# Mutating a minibinder against an LTD domain-containing protein

The target is an LTD domain-containing protein, possibly just one domain of it. Its binding site consists mostly of strands and neighbouring loops.

Target sequence: MRIIAALINPEGHDYGLESVTLLNTTPDSLDLDDWAIVDKNKKRAYLSGSIGAGETLRITLSGKDVQLSNKGGIITLLDRKGLKVDGVSYTKKEASRSGWTMVF

Starting 65-residue minibinder: EFRAGRSSEVTPEEMKELLELLAKYNPEYAKNVESMFKELPEAEAQAAFRALREALEEWERRRRQ

Predicted complex (target, then binder):
Amino acid sequence: MRIIAALINPEGHDYGLESVTLLNTTPDSLDLDDWAIVDKNKKRAYLSGSIGAGETLRITLSGKDVQLSNKGGIITLLDRKGLKVDGVSYTKKEASRSGWTMVF
Amino acid sequence: EFRAGRSSEVTPEEMKELLELLAKYNPEYAKNVESMFKELPEAEAQAAFRALREALEEWERRRRQ
Repeated sequence: MRIIAALINPEGHDYGLESVTLLNTTPDSLDLDDWAIVDKNKKRAYLSGSIGAGETLRITLSGKDVQLSNKGGIITLLDRKGLKVDGVSYTKKEASRSGWTMVF
Repeated sequence: EFRAGRSSEVTPEEMKELLELLAKYNPEYAKNVESMFKELPEAEAQAAFRALREALEEWERRRRQ
């Protein structure tokens, strides 16, 4: 599993929520129950469902817990045991681009 | 460690090699990757191919050891 993209600053005030795109880099289907996306403030958004081998999944963040700071930050992926599987960073400059999907 | 943003191009030859390697391991995996490439915007598709190539290179390195 890898974090390949993030929409950190969605367009306008009438646009959708922040999102993170995941890729299953394994030849096996993975069950995402109890996996989590974590922001720089260590807030968690828990995942569910499954992702097939070589598939992507876009996780739309509700904003209730995890928020992607537009001043720069990190995004971490944890497995069901709470172990870090991946982590990415972005700068304030990268986060300031409205509607831009960042890739890692 | 935290990976930063990247920008790079994957050549058609590299993409073909990747798909061939994936198919040897799991044909459904290769099919899913090929479909994903057609569905994603180019920048996201390139990030996905980089991630897959890196995962396979790590597997090959471990197998040789």

All structures and outcomes here come from computation, not experiment. Each trial mutates the current lead, initially the starting design. Target residues are labelled as such; all others belong to the binder.

## Trial 1

Loop residue R3 forms a salt bridge with target D86 and backbone hydrogen bonds with target G87 and S89. Y25 touches target P27, while Y29 covers target T26, P27, A53 and G54. Which binds more strongly, R3→K + Y25→F + Y29→I or the current lead?

Prediction: Neither; they look equivalent. The binder shifts and K3 disengages, while F25 and I29 still reach target P27. New contacts from M36, L40 and E44 may compensate.

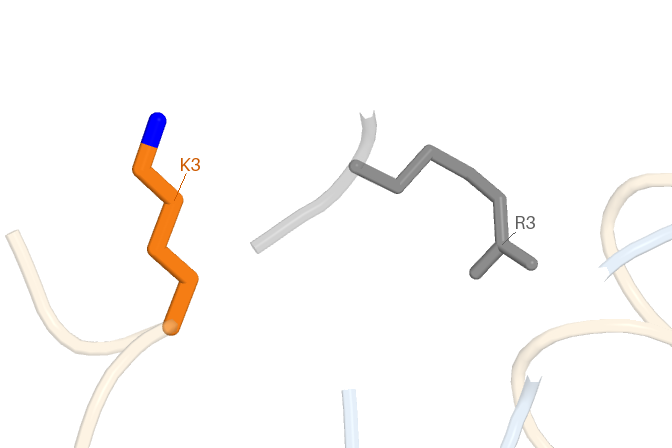
R3→K, with the old binder overlaid on the new pose and no target residue close enough to draw; close-ups show old side chains gray, new ones orange and target residues blue. The close-ups each come from a single predicted structure, whose polar contacts are dashed; the text goes by what most predictions agree on, which may be fewer bonds.

## Trial 2

E1 hydrogen-bonds through its backbone to target K84. In helix 3, A43 touches target V103, and E44 target A5 and T101. Does E1→Q + A43→E + E44→Q help the binder stick?

Prediction: Yes, it improves binding, and all three mutations carry forward. Q1 and E43 keep their partners, while Q44 meets target A5 and V103. Neutral glutamine may suit this nonpolar patch, but no mutation is isolated.

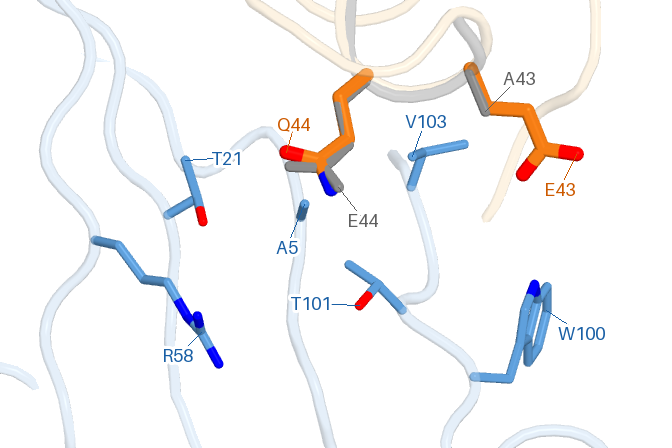
E44→Q and A43→E near target A5, T101 and V103.

## Trial 3

V33 in helix 2 grazes target G54, and E43 rests on target V103. Would V33→I + E43→A make binding worse or better?

Prediction: Neither. I33 sits more fully against target G54, and A43 still reaches target V103, suggesting that the glutamate is dispensable.

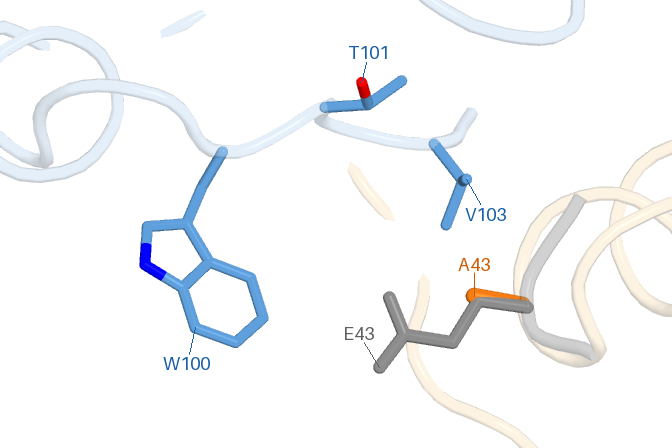
E43→A beside target W100, T101 and V103.

## Trial 4

M36 touches target T56, R50 hydrogen-bonds to the backbone of target F104, and A51 meets target R2. Will M36→R + R50→S + A51→V bind worse?

Prediction: No, about equally. S50 loses its bond, but R36 gains one to the backbone of target A53, and V51 adds target I4 and L23. Gains and losses may cancel.

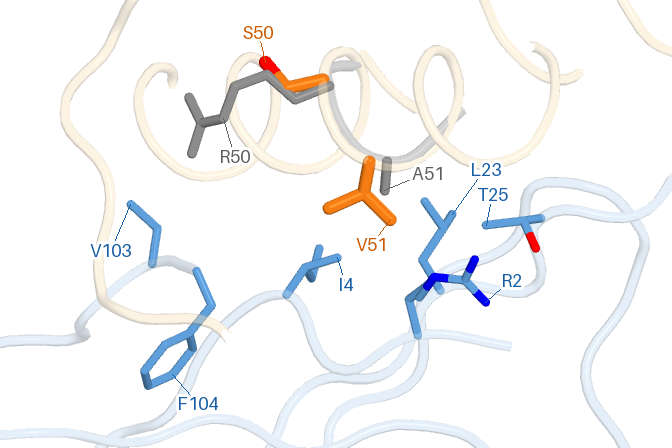
A51→V and R50→S near target R2, I4, L23 and F104.

## Trial 5

Within helix 3, A51 touches target R2, and L52 lies against target L23 and T25. Is binding preserved, improved or reduced by A51→P + L52→F?

Prediction: Greatly reduced. Both residues gain a neighbour, but R50 loses its bond to target F104. Proline, which lacks a backbone hydrogen to donate, may distort the helix.

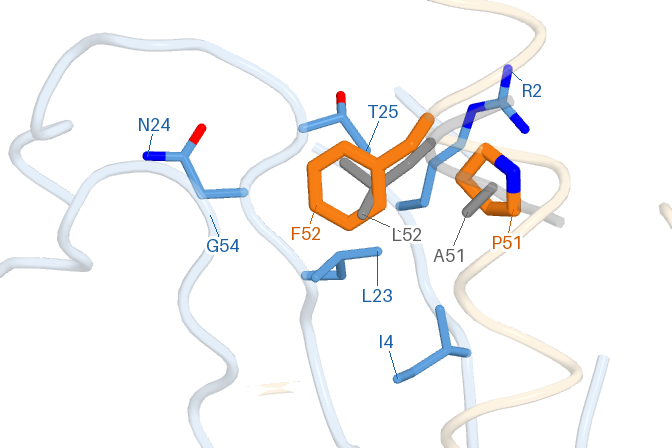
L52→F and A51→P near target R2, L23, T25 and G54.

## Trial 6

Y29 hydrogen-bonds to the backbone of target T25, and Q44 touches target A5 and V103. Does Y29→V + Q44→P make a better binder?

Prediction: No, a much worse one. No reliable binding arrangement emerges, so contacts cannot explain it. Losing the ring and placing proline in a helix are both plausible causes.

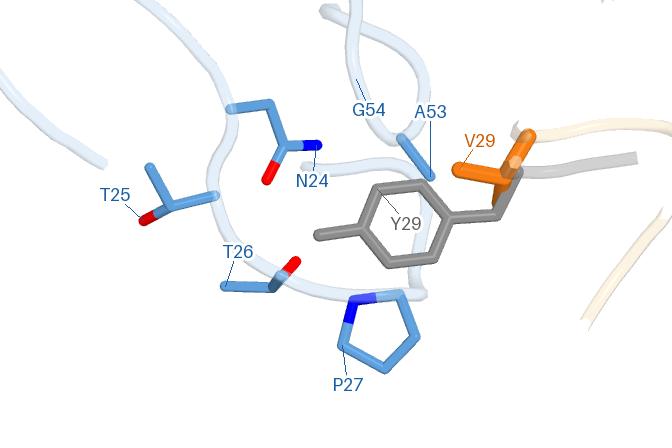
Y29→V beside target T25, T26, P27 and A53.

## Trial 7

Loop residue F2 lies on target I74, G87 and V88, while A55 skims target T25. How does F2→Y + A55→S rank against the current lead?

Prediction: They look equivalent. Y2 retains those contacts, touches target K84 and hydrogen-bonds to target T76; S55 stays peripheral. The shared aromatic ring may matter more than the added hydroxyl.

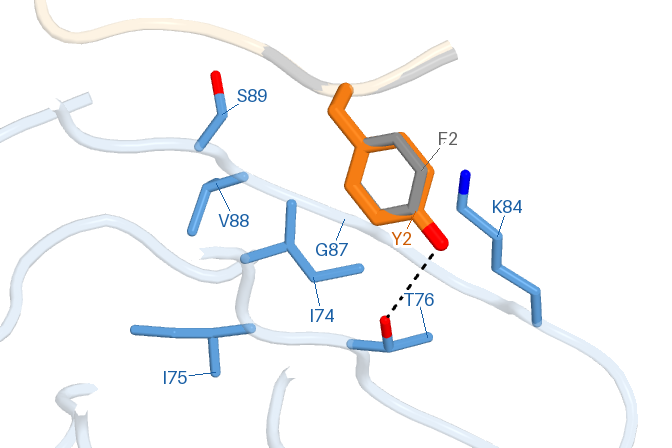
F2→Y among target I74, T76, K84 and V88.

## Trial 8

F2 and R3 grip the strand around target G87, and N32 hydrogen-bonds to the backbone of target A53. Does F2→I + R3→K + N32→W help the binder stick?

Prediction: No, it makes binding far worse. I2 and K3 make no lasting contact, and W32 touches target A53 without the bond. R3→K is tolerated in trial 1, so the other mutations, or the absence of compensating contacts, probably contribute.

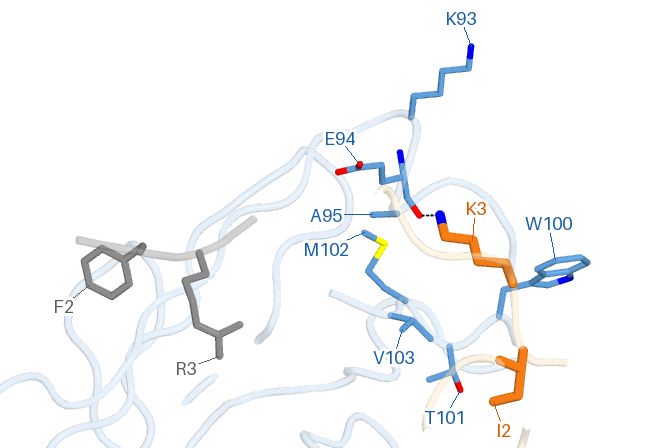
R3→K and F2→I near target E94, W100 and V103, with the old binder overlaid on the new pose.

## Trial 9

Y29 covers the loop around target P27, Q44 meets target A5 and V103, and L52 meets target L23 and T25. Would Y29→S + Q44→M + L52→Q weaken or strengthen binding?

Prediction: Weaken it greatly. M44 reaches target A5, T21 and T101, but S29 only brushes the surface. Q52 hydrogen-bonds to target T25 and leaves target L23. Lost nonpolar packing probably outweighs the gains.

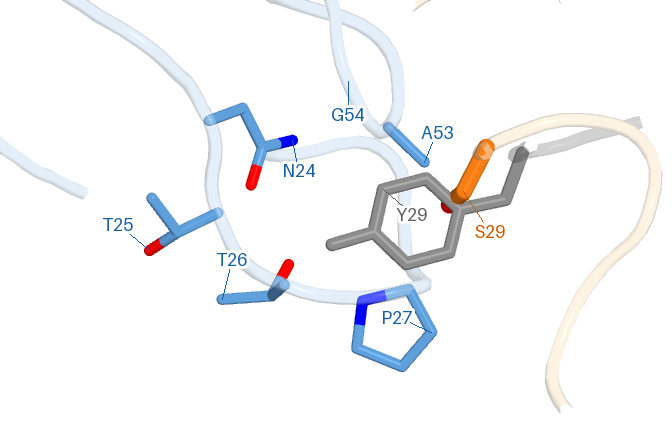
Y29→S beside target T26, P27, A53 and G54.

## Trial 10

Loop residue L40 touches target T56, L52 touches target L23 and T25, and E54 forms a salt bridge with target R2. Will L40→M + L52→F + E54→M bind worse?

Prediction: Yes, far worse. F52 adds target G54, but both methionines make only glancing contact. The binder shifts, moving Q1 and F2 toward target T101. The lost charge pair or the bulkier ring may contribute.

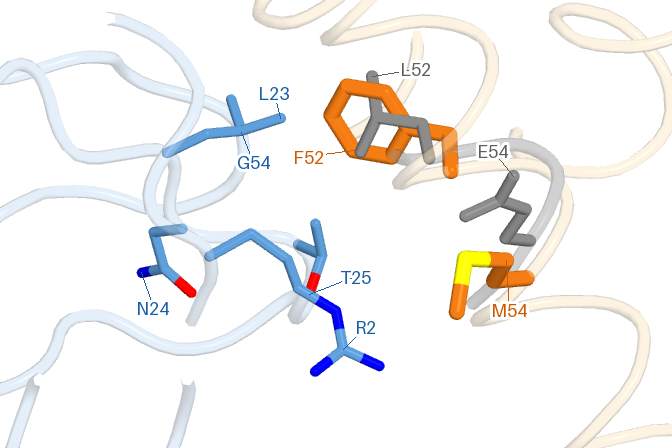
L52→F and E54→M near target R2, L23 and T25.

## Trial 11

Loop residue G5 skims target E94 and F104, Y29 bonds to target T25, and Q44 touches target A5 and V103. Is binding preserved, improved or reduced by G5→P + Y29→W + Q44→E?

Prediction: Preserved. P5 meets target Y90, E94 and F104, W29 bonds to the backbone of target T26, and E44 forms a salt bridge with target R58. E43 leaves target V103; opposing effects may balance.

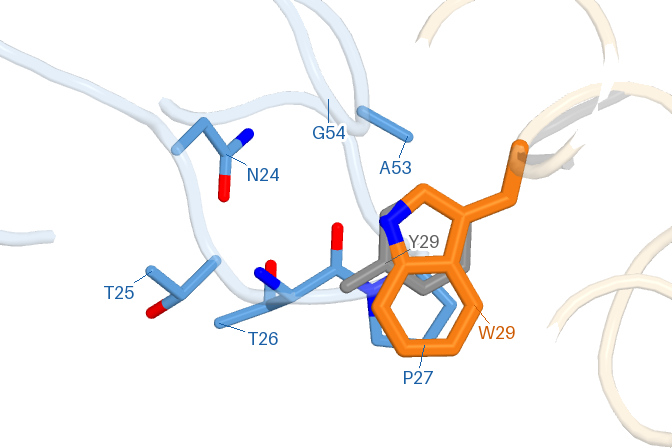
Y29→W beside target T25, T26, P27 and A53.

## Trial 12

L40 touches target T56, A48 grazes target I4 and L23, and A51 meets target R2. Does L40→S + A48→S + A51→P make a better binder?

Prediction: No, a much worse one. S40 disengages, S48 remains marginal, and P51 adds target I4. Y29, E43 and Q44 each lose a contact, consistent with proline disturbing helix 3.

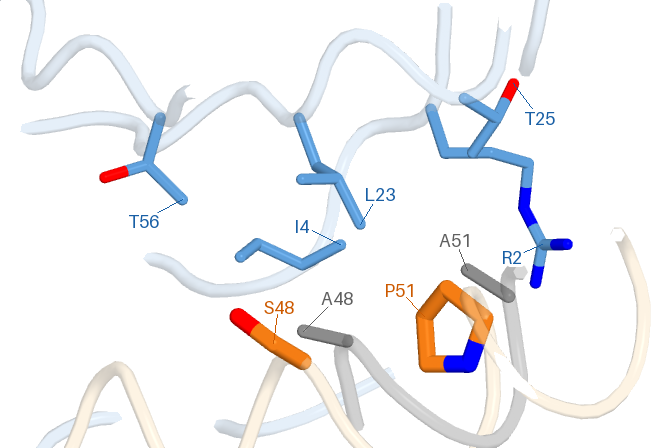
A51→P and A48→S near target R2, I4, L23 and T56.

## Trial 13

Along helix 3, E43 touches target V103, A47 target I4, and A51 target R2. Which binds more strongly, E43→D + A47→F + A51→P or the current lead?

Prediction: The current lead, by far. The variant cannot be placed reliably on the target. Proline again is suspect, though phenylalanine could also crowd a space that fits alanine.

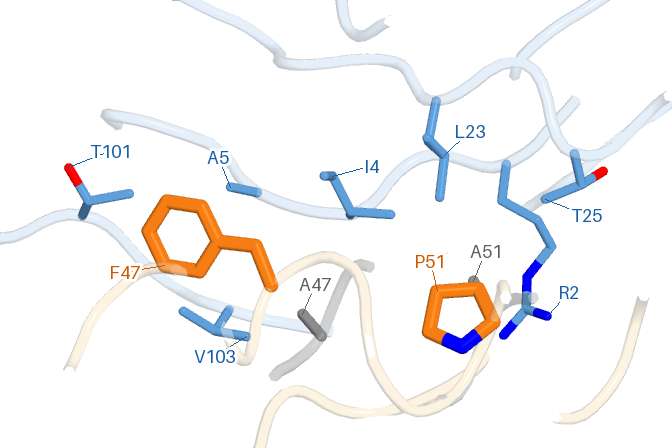
A51→P and A47→F near target R2, I4 and V103.

## Trial 14

Y29 spans target T26, P27, A53 and G54, and Q44 touches target A5 and V103. Does Y29→L + Q44→E help the binder stick?

Prediction: No, it makes binding worse. E44 pairs with target R58, but L29 keeps only target P27 and A53, without a hydrogen bond. The binder shifts, and Q1 and F2 lose contacts. Reduced coverage may contribute, although trial 1 tolerates isoleucine here.

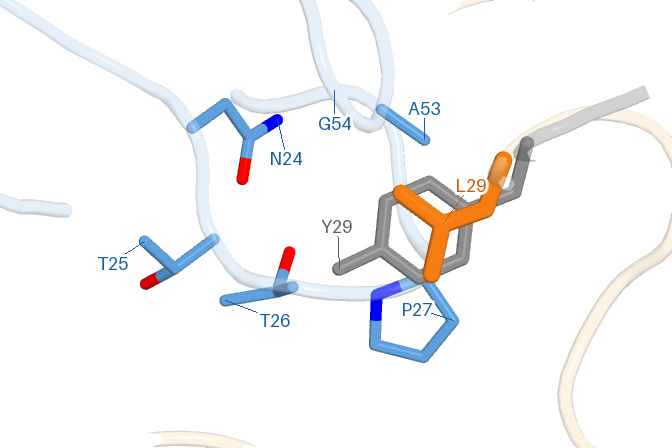
Y29→L beside target T26, P27, A53 and G54.

## Trial 15

Q1 bonds through its backbone to target K84, and E43 touches target V103. Would Q1→F + E43→P make binding worse or better?

Prediction: Worse. Both interactions survive, so the contacts leave the decline unexplained.

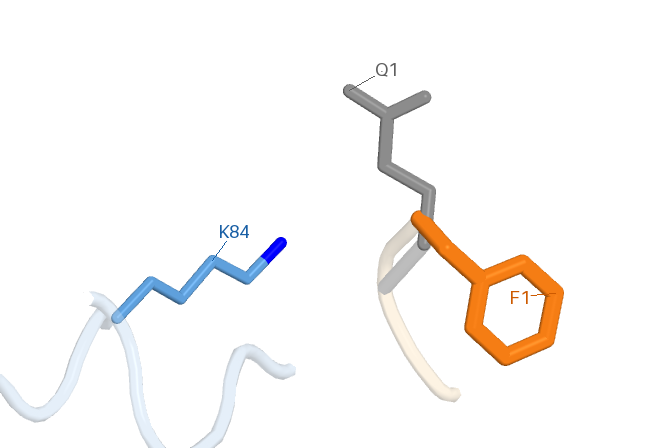
Q1→F beside target K84.

## Trial 16

R3 pairs with target D86 and hydrogen-bonds to target I3, G87 and S89, while L40 touches target T56. Will R3→T + L40→V bind worse?

Prediction: Yes, far worse. Neither shorter residue holds contact, the binder shifts, and Q1 and F2 lose partners. Arginine's reach and charge probably help secure this loop.

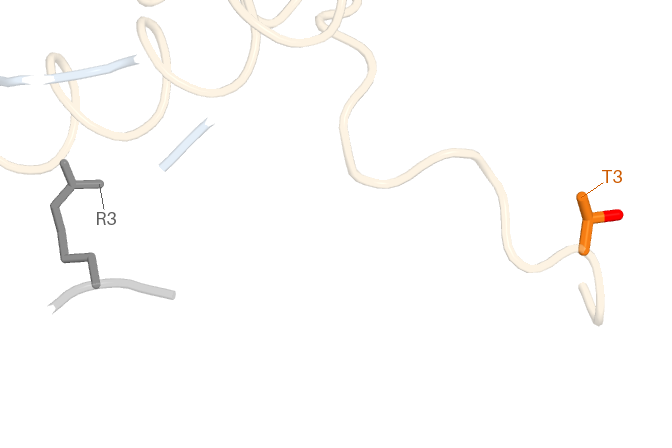
R3→T, with the old binder overlaid on the new pose and no target residue close enough to draw.

## Trial 17

R3 engages target D86, A47 touches target I4, and A55 grazes target T25. Is binding preserved, improved or reduced by R3→W + A47→Q + A55→R?

Prediction: Sharply reduced, with no dependable pose to inspect. Tryptophan cannot form the salt bridge, and enlarging both alanines may crowd the interface.

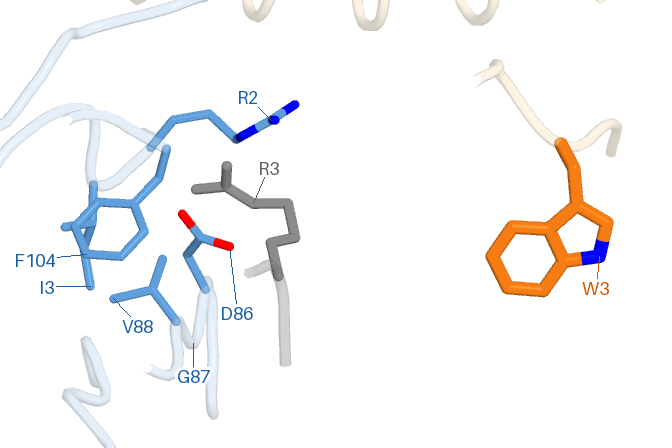
R3→W near target R2, D86 and V88, with the variant overlaid on the earlier design's pose.

## Trial 18

Loop residue R6 only brushes target V103 and F104, while Y29 bonds to the backbone of target T25. Does R6→N + Y29→W make a better binder?

Prediction: Yes, it does, and both mutations carry forward. N6 makes a backbone hydrogen bond with target V103 and rests on target F104. W29 covers target T26, P27 and A53, bonding to the backbone of target T26. A better-seated loop and a broader ring may both help.

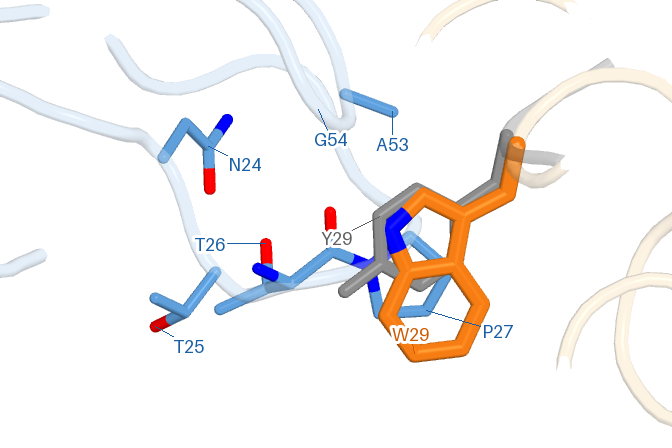
Y29→W near target T26, P27 and A53.

## Trial 19

G5 skims the target's last residues, M102 to F104, and Q44 touches target A5. How does G5→P + Q44→E rank against the current lead?

Prediction: The current lead binds far more strongly. P5 meets target M102 and F104, and E44 adds target T101, but N6 loses both its contacts. This variant differs from trial 11's only at position 6, suggesting that rigid P5 and N6 combine poorly.

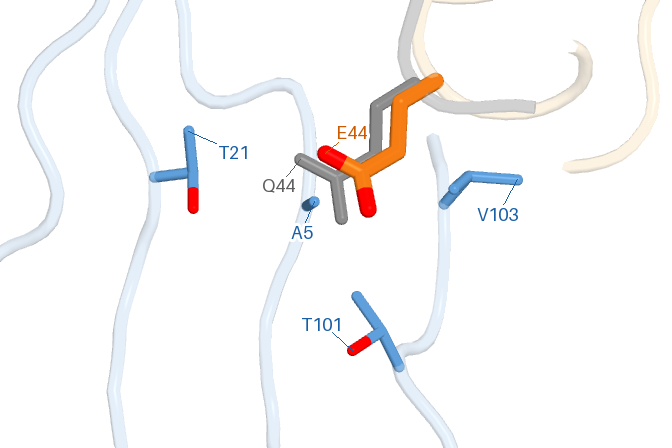
Q44→E near target A5, T21, T101 and V103.

## What the target wants from a binder

The best design comes from trial 18 and carries E1→Q + R6→N + Y29→W + A43→E + E44→Q. It is predicted to bind far better than the start, with a confidently modelled interface.

Final sequence: QFRAGNSSEVTPEEMKELLELLAKYNPEWAKNVESMFKELPEEQAQAAFRALREALEEWERRRRQ

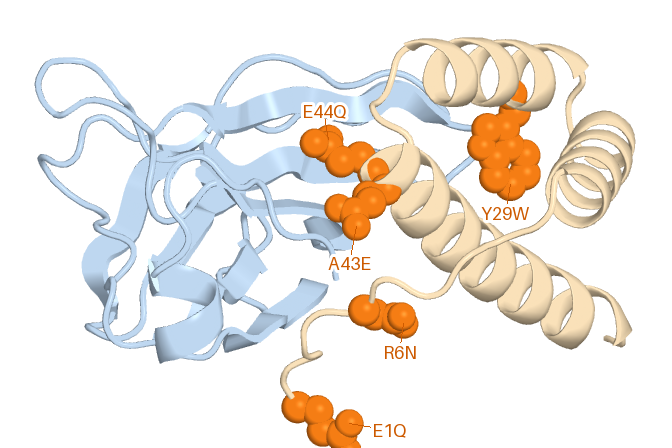
The final complex, with the target pale blue, the binder pale orange and side chains that differ from the start as orange spheres.

The predictions favor an opening loop laid along the target's strand: an aromatic ring at position 2 against target I74 and V88, arginine at 3 for target D86, and N6, preceded by glycine, against target V103 and F104. In helix 2, they favor a large, hydrogen-bonding aromatic at 29 over target P27.

Further along, they favor L40 near target T56, Q44 against target A5, small residues at 47 and 51, L52 against target L23, and E54 opposite target R2. Positions 33, 36 and 50 appear more forgiving.

The predictions disfavor proline in helix 3, small side chains at 29, and most replacements of R3. Because every trial combines mutations, these preferences remain inferences.